Edits to a nanobody directed at the Thalassovita LPS-assembly lipoprotein

The target is the LPS-assembly lipoprotein from Thalassovita, possibly a single domain of it.

Target sequence: MWLSKRRNFLALISAVALTGCGFTPVYAPGGAGAQLQGAVFATDPTTRDEQLLVQQLESRLGRATTARYLLDYQLEVSQQRMAVLESNTTARFNLIGEVKYQLKDADTEATLFTGSARQFTGYSTTGTTAATISSERDARARLSVILADQIVAQLLLNTADLGL

Starting nanobody (VHH), numbered sequentially along the chain: QVKLEESGGGSVQAGGSLRLSCAASGHIPSGYNMGWFRQVPGKEREGVARIHLSRGVTWYADSVRDRFTISQDNAKNTVYLQMNSLKLEDTAIYYCTLYSRKPFGGKSKPDVWGQGTQVTVSS

A model of the two together, with the target as the first chain:
């Protein structure tokens, strides 16, 4: 008797789940992910930070062969001293990354979506010069990856605003 | 400084094919694009196709998508426009173009223009 009630309850939950859709899954046919895959041409990178940003964008969205959308971006990375020792020597830096971007129709160049992201990473200067250089490089790489992933997430989450 | 020379224009019946060529003389910096515009008499010039020379990414106007193919031969510093399934409305002067500017869209204006080559499609 309790098994038949569990089966009926599970059947009701399944029926509600099947009827509870008002949105398209991101990577389903006709979803935003499917329409963006291999179709986005990101602006040519001019710095190492931008190269890493574009690499991660292409890892997530696919490399374009024929551009249907253009992705213009302005990436700024700055440093902020976070810990200063009694010797007036900086022991840590924050890297602050800001990206503003536009997704455009490749034919008309009309803006389809505008967004931005801001993130932070940090690194230590308390090692050797070589260790400090390596730590900064790794922090910049992490920052570029995080910003790229946020751009992709924003594009995928805003399917209705993209007109896709 | 860079000069563009088109060739391959002419007359063809509707449904036919033509291949345009554009040779660039001089050095083309990294990140530049080449492409094709066309001008129907009495109308503004419109973008037809573009190729990013170093990345190989292409763009096509909707009116020619799936009928025209842009390609390149980097060894000869040359781009090609293969025009298939030609229609009467494809009749125009076709210009080879060079771009130093972004974005890579159809409305971006070229920095260098070729002399143009006539393409005439008849029924």
């Amino acid at each position: 008797m309790w098994l038949s009630k569990r089966r009926n309850f599970l059947a009701l939950i399944s029926a509600v789940a099947l009827t509870g859709c008002g949105f398209t899954p991101v990577y389903a046919p006709g979803g935003a992910g499917a329409q963006l895959q291999g179709a986005v041409f990101a602006t040519d990178p001019t710095t190492r930070d931008e190269q890493l940003l574009v690499q991660q964008l292409e890892s997530r969205l696919g490399r374009a062969t024929t551009a249907r959308y253009l992705l213009d971006y302005q990436l700024e990375v700055s440093q902020q001293r976070m810990a200063v020792l009694e010797s007036n020597t900086t022991a840590r830096f924050n890297l602050i990354g800001e990206v503003k971007y536009q997704l455009k129709d490749a034919d008309t160049e009309a803006t389809l979506f505008t967004g931005s992201a801001r993130q932070f990473t940090g690194y230590s200067t308390t090692g050797t010069t070589a260790a400090t250089i390596s730590s900064e490089r790794d922090a910049r790489a992490r920052l570029s990856v995080i910003l790229a992933d946020q751009i992709v997430a924003q594009l995928l989450l805003n399917t209705a605003d993209l007109g896709l | 400084q860079v000069k563009l020379e088109e060739s391959g224009g002419g007359s063809v019946q509707a449904g036919g094919s033509l291949r345009l060529s554009c040779a660039a003389s001089g050095h083309i910096p990294s990140g530049y694009n080449m492409g094709w515009f066309r001008q129907v008499p009495g109308k503004e010039r419109e973008g037809v196709a573009r190729i990013h020379l170093s990345r190989g990414v292409t763009w096509y106007a909707d009116s020619v998508r799936d009928r025209f193919t842009i390609s390149q031969d980097n060894a000869k510093n040359t781009v090609y426009l293969q025009m298939n399934s030609l229609k009467l409305e494809d009749t125009a002067i076709y210009y080879c173009t060079l771009y130093s500017r972004k974005p890579f869209g159809g409305k971006s204006k070229p920095d260098v223009w070729g002399q143009g080559t006539q393409v005439t499609v008849s029924s």

All structures and outcomes here are model predictions, and none has been tested by experiment.

1. The variant Val57Leu/Pro103Trp is predicted to bind far more weakly than the starting binder, which remains the reference. In the reference, binder Val57 in CDR2 rests against target Phe41, Ala64 and Ala67, while Pro103 in CDR3 only grazes target Glu109. The variant cannot be placed reliably on the target, so its contacts are unknown. Both edits add bulk, and crowding is plausible, but their effects cannot be separated.

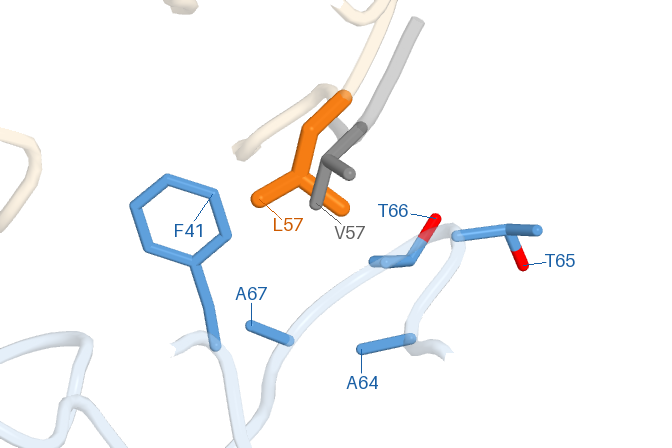
Val57Leu beside target Phe41, Ala64 and Ala67, with the old side chain in gray, the new one in orange and target residues in blue. Dashes in these pictures mark polar contacts in a single prediction; a bond that most other predictions lack is treated as absent in the text.

2. With Pro103Val, the modelled association with the target seems to improve, and this variant becomes the reference. The proline's marginal contact with target Glu109 disappears, and the valine makes no lasting contact of its own. The contacts therefore do not explain the gain, although removing the proline ring may free CDR3 to adopt a more suitable shape.

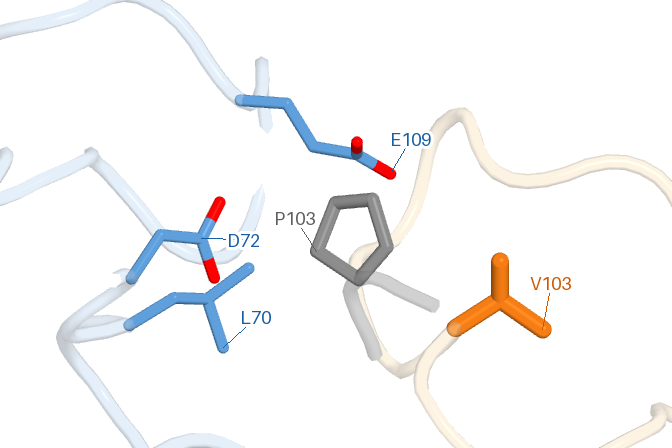
Pro103Val with target Leu70, Asp72 and Glu109.

3. Gly105Val is expected to weaken binding greatly and is not kept. Binder Gly105 in CDR3 lies just within reach of target Leu70, Ala106 and Glu109, and with valine there no dependable binding mode emerges. Glycine fits tight spaces and allows backbone angles that a β-branched residue resists, so either property could matter here.

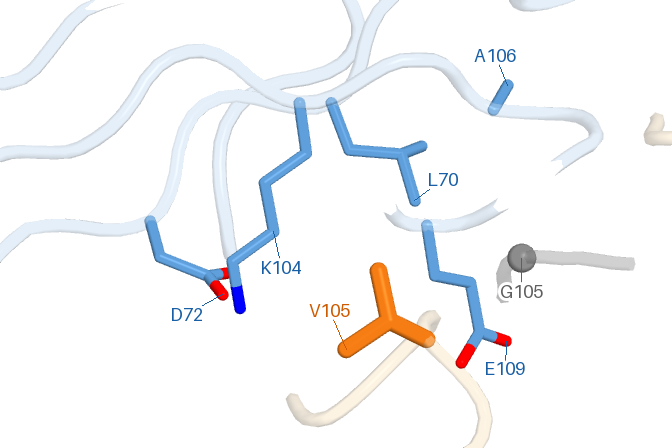
Gly105Val with target Leu70, Ala106 and Glu109.

4. Under Phe104Pro/Gly105Val, predicted affinity falls sharply, and the reference is unchanged. Binder Phe104 in CDR3 normally lies against target Phe41 and Ala67. Proline removes that aromatic surface and constrains the backbone, and the complex again cannot be modelled with confidence. Because Gly105Val alone causes a large loss, this variant shows only that the proline does not rescue it.

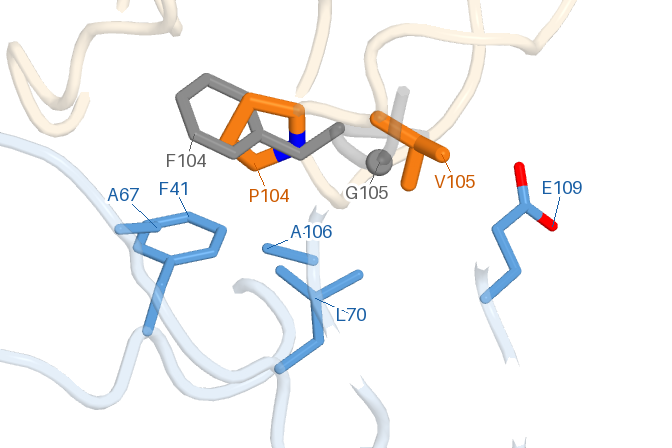
Phe104Pro/Gly105Val with target Phe41, Ala67, Leu70, Ala106 and Glu109.

5. Relative to the reference, Thr58Val probably binds worse in the model and is set aside. Binder Thr58 in CDR2 pairs its backbone with those of target loop residues Thr65 and Ala67, and its hydroxyl hydrogen-bonds to the Thr65 backbone and to Thr66. Valine preserves the backbone pairing but offers Thr66 only nonpolar contact. Since the two side chains are nearly the same shape, the missing hydroxyl is the likely cause.

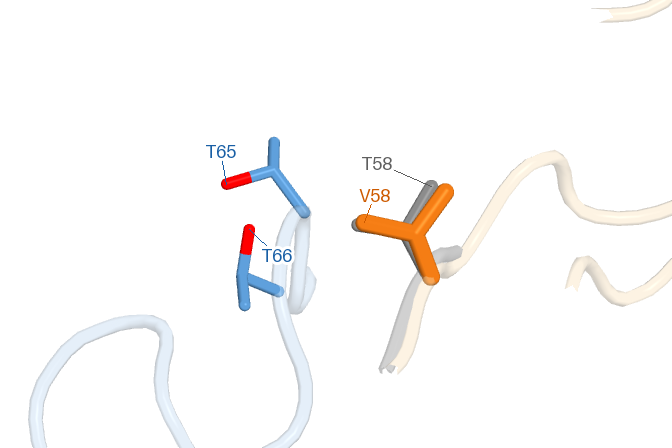
Thr58Val with target Thr65 and Thr66.

6. The computed binding outcome for Val57Phe is a large loss, so the reference stands. Binder Val57 sits against target Phe41 and Ala64, whereas the phenylalanine variant yields no trustworthy arrangement of the two proteins. An aromatic partner for Phe41 is chemically reasonable, but the space appears too small for it. This agrees with the loss in variant 1, which also enlarges this side chain.

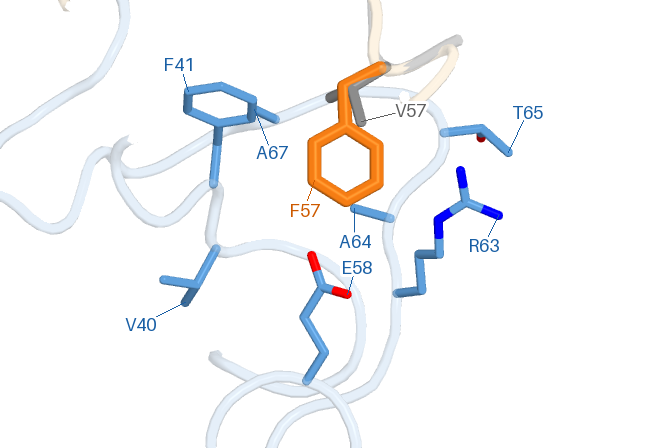
Val57Phe with target Phe41, Glu58, Arg63, Ala64 and Ala67.

7. The Lys107Asn variant is predicted to bind more weakly than the reference and is dropped. Binder Lys107 in CDR3 lies along target Thr108 and Glu109 and hydrogen-bonds to Glu109 through its backbone. Asparagine loses that bond and only brushes target Asp107, Thr108 and Glu109. A long, positively charged side chain probably suits this acidic loop better than a short neutral one.

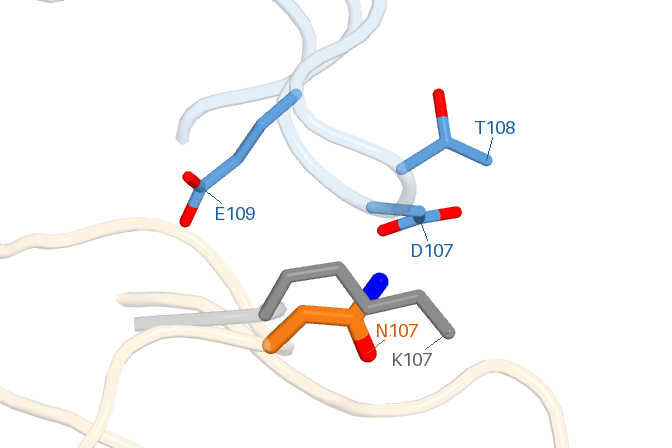
Lys107Asn with target Asp107, Thr108 and Glu109.

8. With Thr58Glu/Lys107Asn, the modelled association seems to deteriorate, and neither edit is kept. Binder Glu58 retains the backbone pairing with target Thr65 and Ala67 but, like valine, lacks the threonine's side-chain hydrogen bonds. Binder Asn107 again makes only glancing contacts, and the neighboring Ser108 loses its backbone hydrogen bond to target Glu109. As Lys107Asn is unfavorable alone, the glutamate's share of the loss is uncertain.

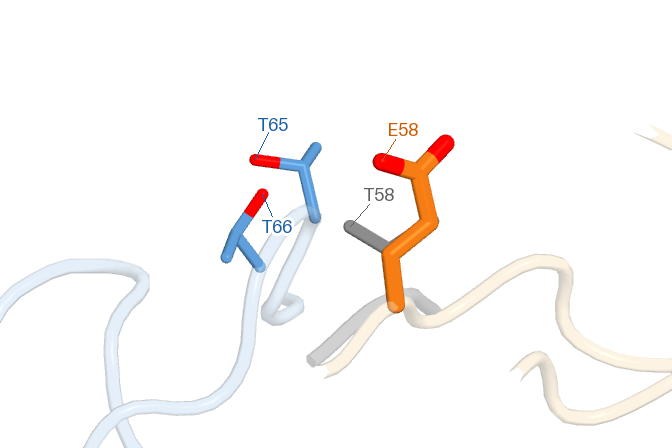
Thr58Glu with target Thr65 and Thr66.

9. Gly106Ser is expected to weaken binding and is not carried forward. Binder Gly106 in CDR3 forms a backbone-to-backbone hydrogen bond with target Ala106. Serine keeps this bond, adds another to the backbone of target Asp107 and rests against that residue. However, binder Lys107 loses contact with target Thr108, and binder Ser108 loses its backbone bond to target Glu109. The new side chain may gain local contacts at the cost of displacing the residues that follow it.

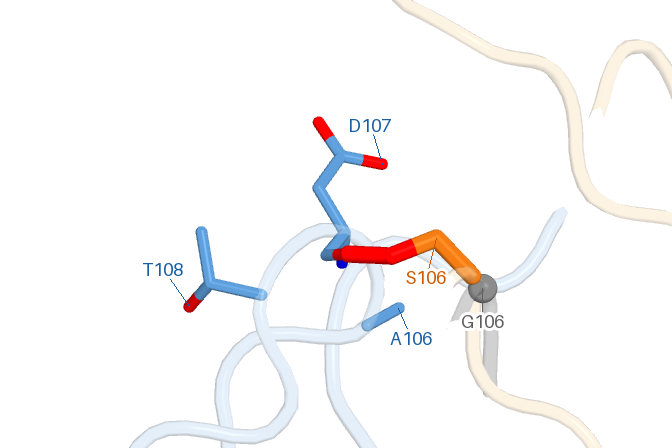
Gly106Ser with target Ala106, Asp107 and Thr108.

10. Under Ser100Arg/Arg101Tyr, predicted affinity goes up, and this variant, which retains Val103, becomes the reference. Binder position 100 in CDR3 has no persistent target contact before or after the edit. Binder Arg101 gives up a salt bridge to target Asp44 and a hydrogen bond to the Pro45 backbone, and the tyrosine settles against the hydrophobic target residues Phe41 and Leu70.

The binder also shifts on the target. Its Arg50 gains a hydrogen bond to the target Ala106 backbone, its Tyr99 bonds to target Glu109, and its Phe104 moves from target Phe41 to Asp72. Binder Gly106 loses its bond to target Ala106, and binder Lys107 leaves target Thr108. Covering a hydrophobic patch with an aromatic ring is a plausible source of the gain, but neither edit is tested alone.

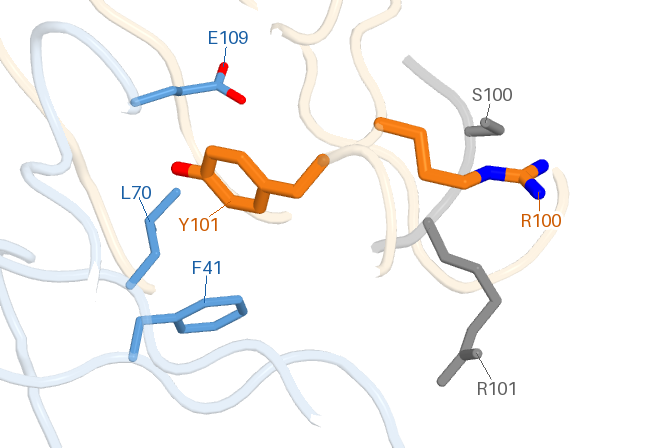
Ser100Arg/Arg101Tyr with target Phe41, Leu70 and Glu109, the old binder superposed on the new pose.

11. Relative to the reference, Lys102Ser probably binds worse in the model and is discarded. Binder Lys102 in CDR3 has only slight contact with target Asp72 and Lys104. Serine hydrogen-bonds to both, and binder framework residue Asp62 gains a salt bridge to target Arg68. These added contacts do not account for the loss. The lysine's positive charge may be useful near Asp72 even without a close pairing.

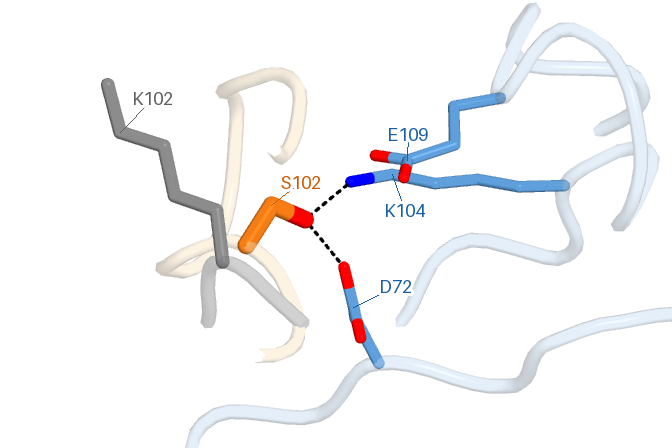
Lys102Ser with target Asp72, Lys104 and Glu109.

12. The computed binding outcome for Phe104Gln is a loss, and the phenylalanine stays. In the shifted pose, binder Phe104 spreads across two target strands, covering Asp72, Tyr73 and Gln74 on one and Lys100, Tyr101 and Gln102 on the other. Its backbone also hydrogen-bonds to Asp72. Glutamine replaces all of this with hydrogen bonding to target Gln74. Although the surface is largely polar, it appears to favor a broad, flat ring over a flexible amide.

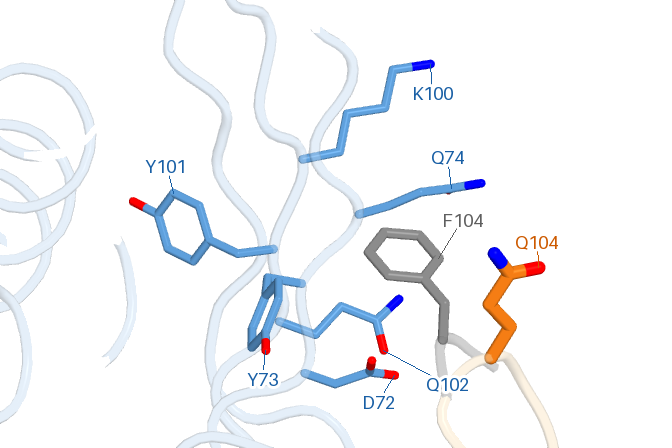
Phe104Gln with target Asp72, Tyr73, Gln74, Lys100, Tyr101 and Gln102.

13. The variant Arg55Gln/Tyr101Trp is predicted to bind far more weakly than the reference and is rejected. Binder Arg55 in CDR2 lies against target Phe41, hydrogen-bonds to the Ala42 backbone and forms salt bridges with Asp44 and the helix residue Glu58. Glutamine only hydrogen-bonds to Asp44. Binder Trp101 contacts target Phe41 and Leu70, as the tyrosine does.

Elsewhere, CDR3 gains contacts with target Thr43, Gln102 and Lys104, while binder Val57 leaves target Ala67 and binder Tyr99 loses its bond to target Glu109. Removing the arginine's charge from between two acidic residues is the likeliest cause of the loss, though a contribution from the larger tryptophan cannot be excluded.

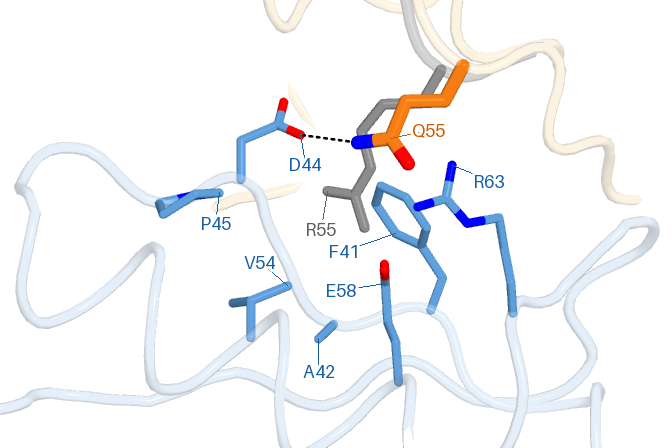
Arg55Gln with target Phe41, Ala42, Asp44 and Glu58.

14. With Tyr99Phe/Ser108Tyr, the modelled association seems to hold, and without a clear gain the reference is retained. Both binder side chains, in CDR3, lose their hydrogen bonds to target Glu109. Phe99 has no stable target contact, while Tyr108 keeps the backbone bond to Glu109 and lies against it and target Leu70. Binder Asp62, Tyr101 and Gly105 gain contacts with target Asp107, Thr43 and Asp72, respectively, and binder Val57 leaves target Ala67. The new contacts may roughly offset the lost ones.

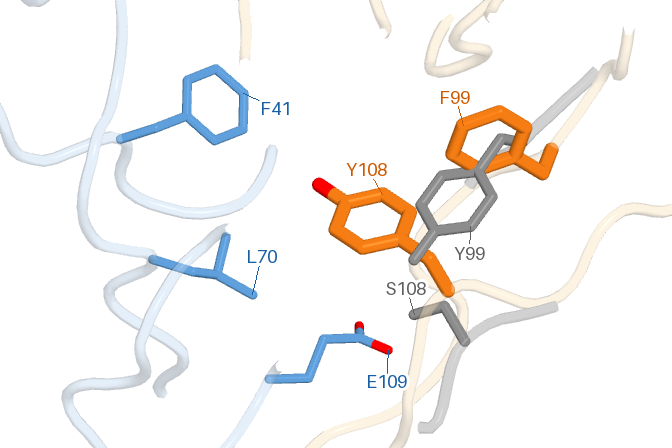
Tyr99Phe/Ser108Tyr with target Phe41, Leu70 and Glu109.

15. Arg50Leu is expected to weaken binding and is not adopted. Binder Arg50 in CDR2 hydrogen-bonds to the backbone of target Ala106, whereas leucine makes no sustained contact. Binder Ser108 also loses its backbone bond to target Glu109. A shorter, nonpolar side chain presumably can neither reach this acidic loop nor complement its charge.

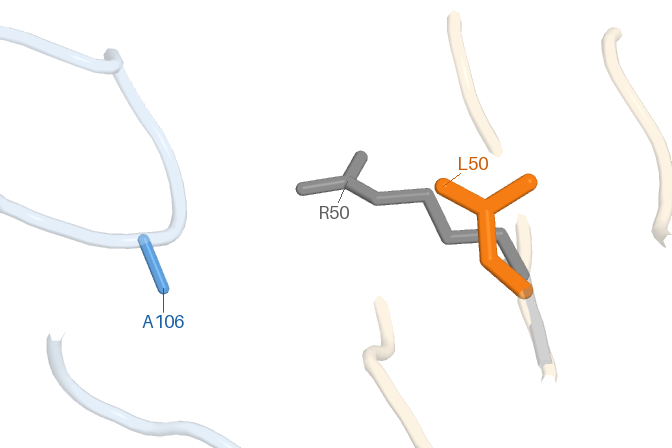
Arg50Leu with target Ala106.

16. Under Asn33Ile, predicted affinity rises, and this variant becomes the reference. Neither asparagine nor isoleucine at this CDR1 position makes steady contact with the target, so the effect appears indirect. Binder Arg50 exchanges its bond to the target Ala106 backbone for a salt bridge with Glu109. Binder Trp59 leaves target Asp107 and gains contact with Ala67 and Leu70, while binder Val57 loses contact with target Ala67. Isoleucine may alter packing within the binder so that Arg50 and Trp59 meet better-matched partners.

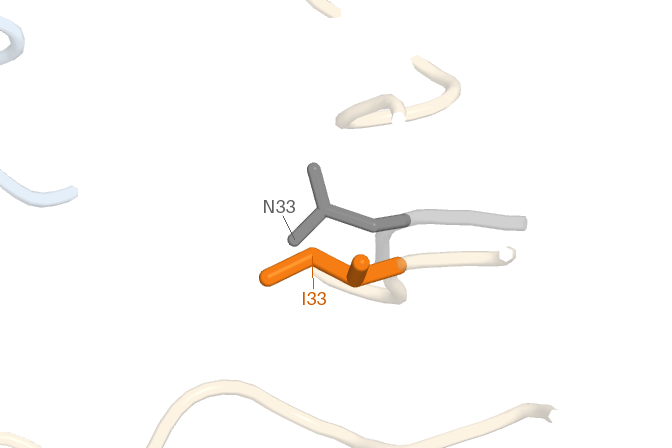
Asn33Ile, with no target residue close enough to be drawn.

The best design overall is variant 16, which carries Asn33Ile/Ser100Arg/Arg101Tyr/Pro103Val. It is predicted to bind far better than the starting nanobody, and its interface is modelled with confidence.

Final sequence: QVKLEESGGGSVQAGGSLRLSCAASGHIPSGYIMGWFRQVPGKEREGVARIHLSRGVTWYADSVRDRFTISQDNAKNTVYLQMNSLKLEDTAIYYCTLYRYKVFGGKSKPDVWGQGTQVTVSS

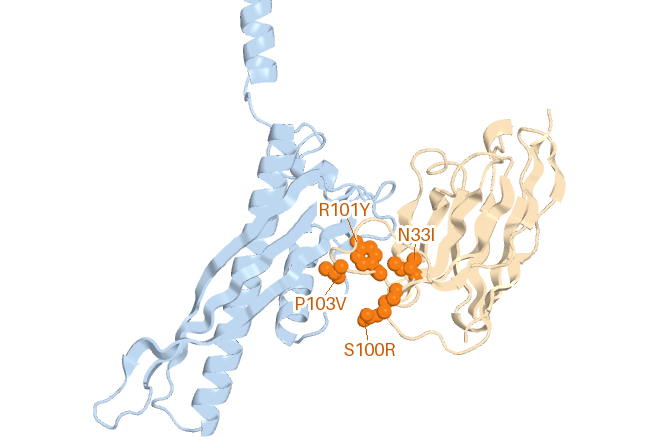
The whole final complex, with the target in pale blue, the binder in pale orange and side chains that differ from the start as orange spheres.

For this target, the predictions favor a CDR2 that combines positive charge with a close fit. Binder Arg55 pairs with target Asp44 and Glu58, assisted by binder His52 at Asp44, and binder Arg50 pairs with target Glu109. Position 57 appears to need a compact hydrophobic side chain against target Phe41 and Ala64, and position 58 a hydroxyl for target Thr65 and Thr66. Binder Trp59 covers the nonpolar patch formed by target Phe41, Ala67, Leu70 and Ala106.

In CDR3, the predictions favor aromatic rings over the target's strands. In the final model, binder Tyr101 contacts target Thr43, Leu70 and Asp72 and hydrogen-bonds to Asp72 and Lys104, while binder Phe104 spans target Asp72 to Gln74, Tyr101 and Gln102. Binder Val103 now meets target Thr43 and Asp72, and binder Ser108 hydrogen-bonds to target Glu109. Isoleucine at binder position 33 seems to support the interface from outside it.

The predictions disfavor enlarging binder Val57, removing the Thr58 hydroxyl or the Phe104 ring, and neutralizing Arg50, Lys102 or, probably, Arg55. They also favor keeping Gly105, Gly106 and Lys107, although these were tested only before the pose shifted. Extra hydrogen bonds alone do not ensure better predicted binding, as the serines at binder positions 102 and 106 show.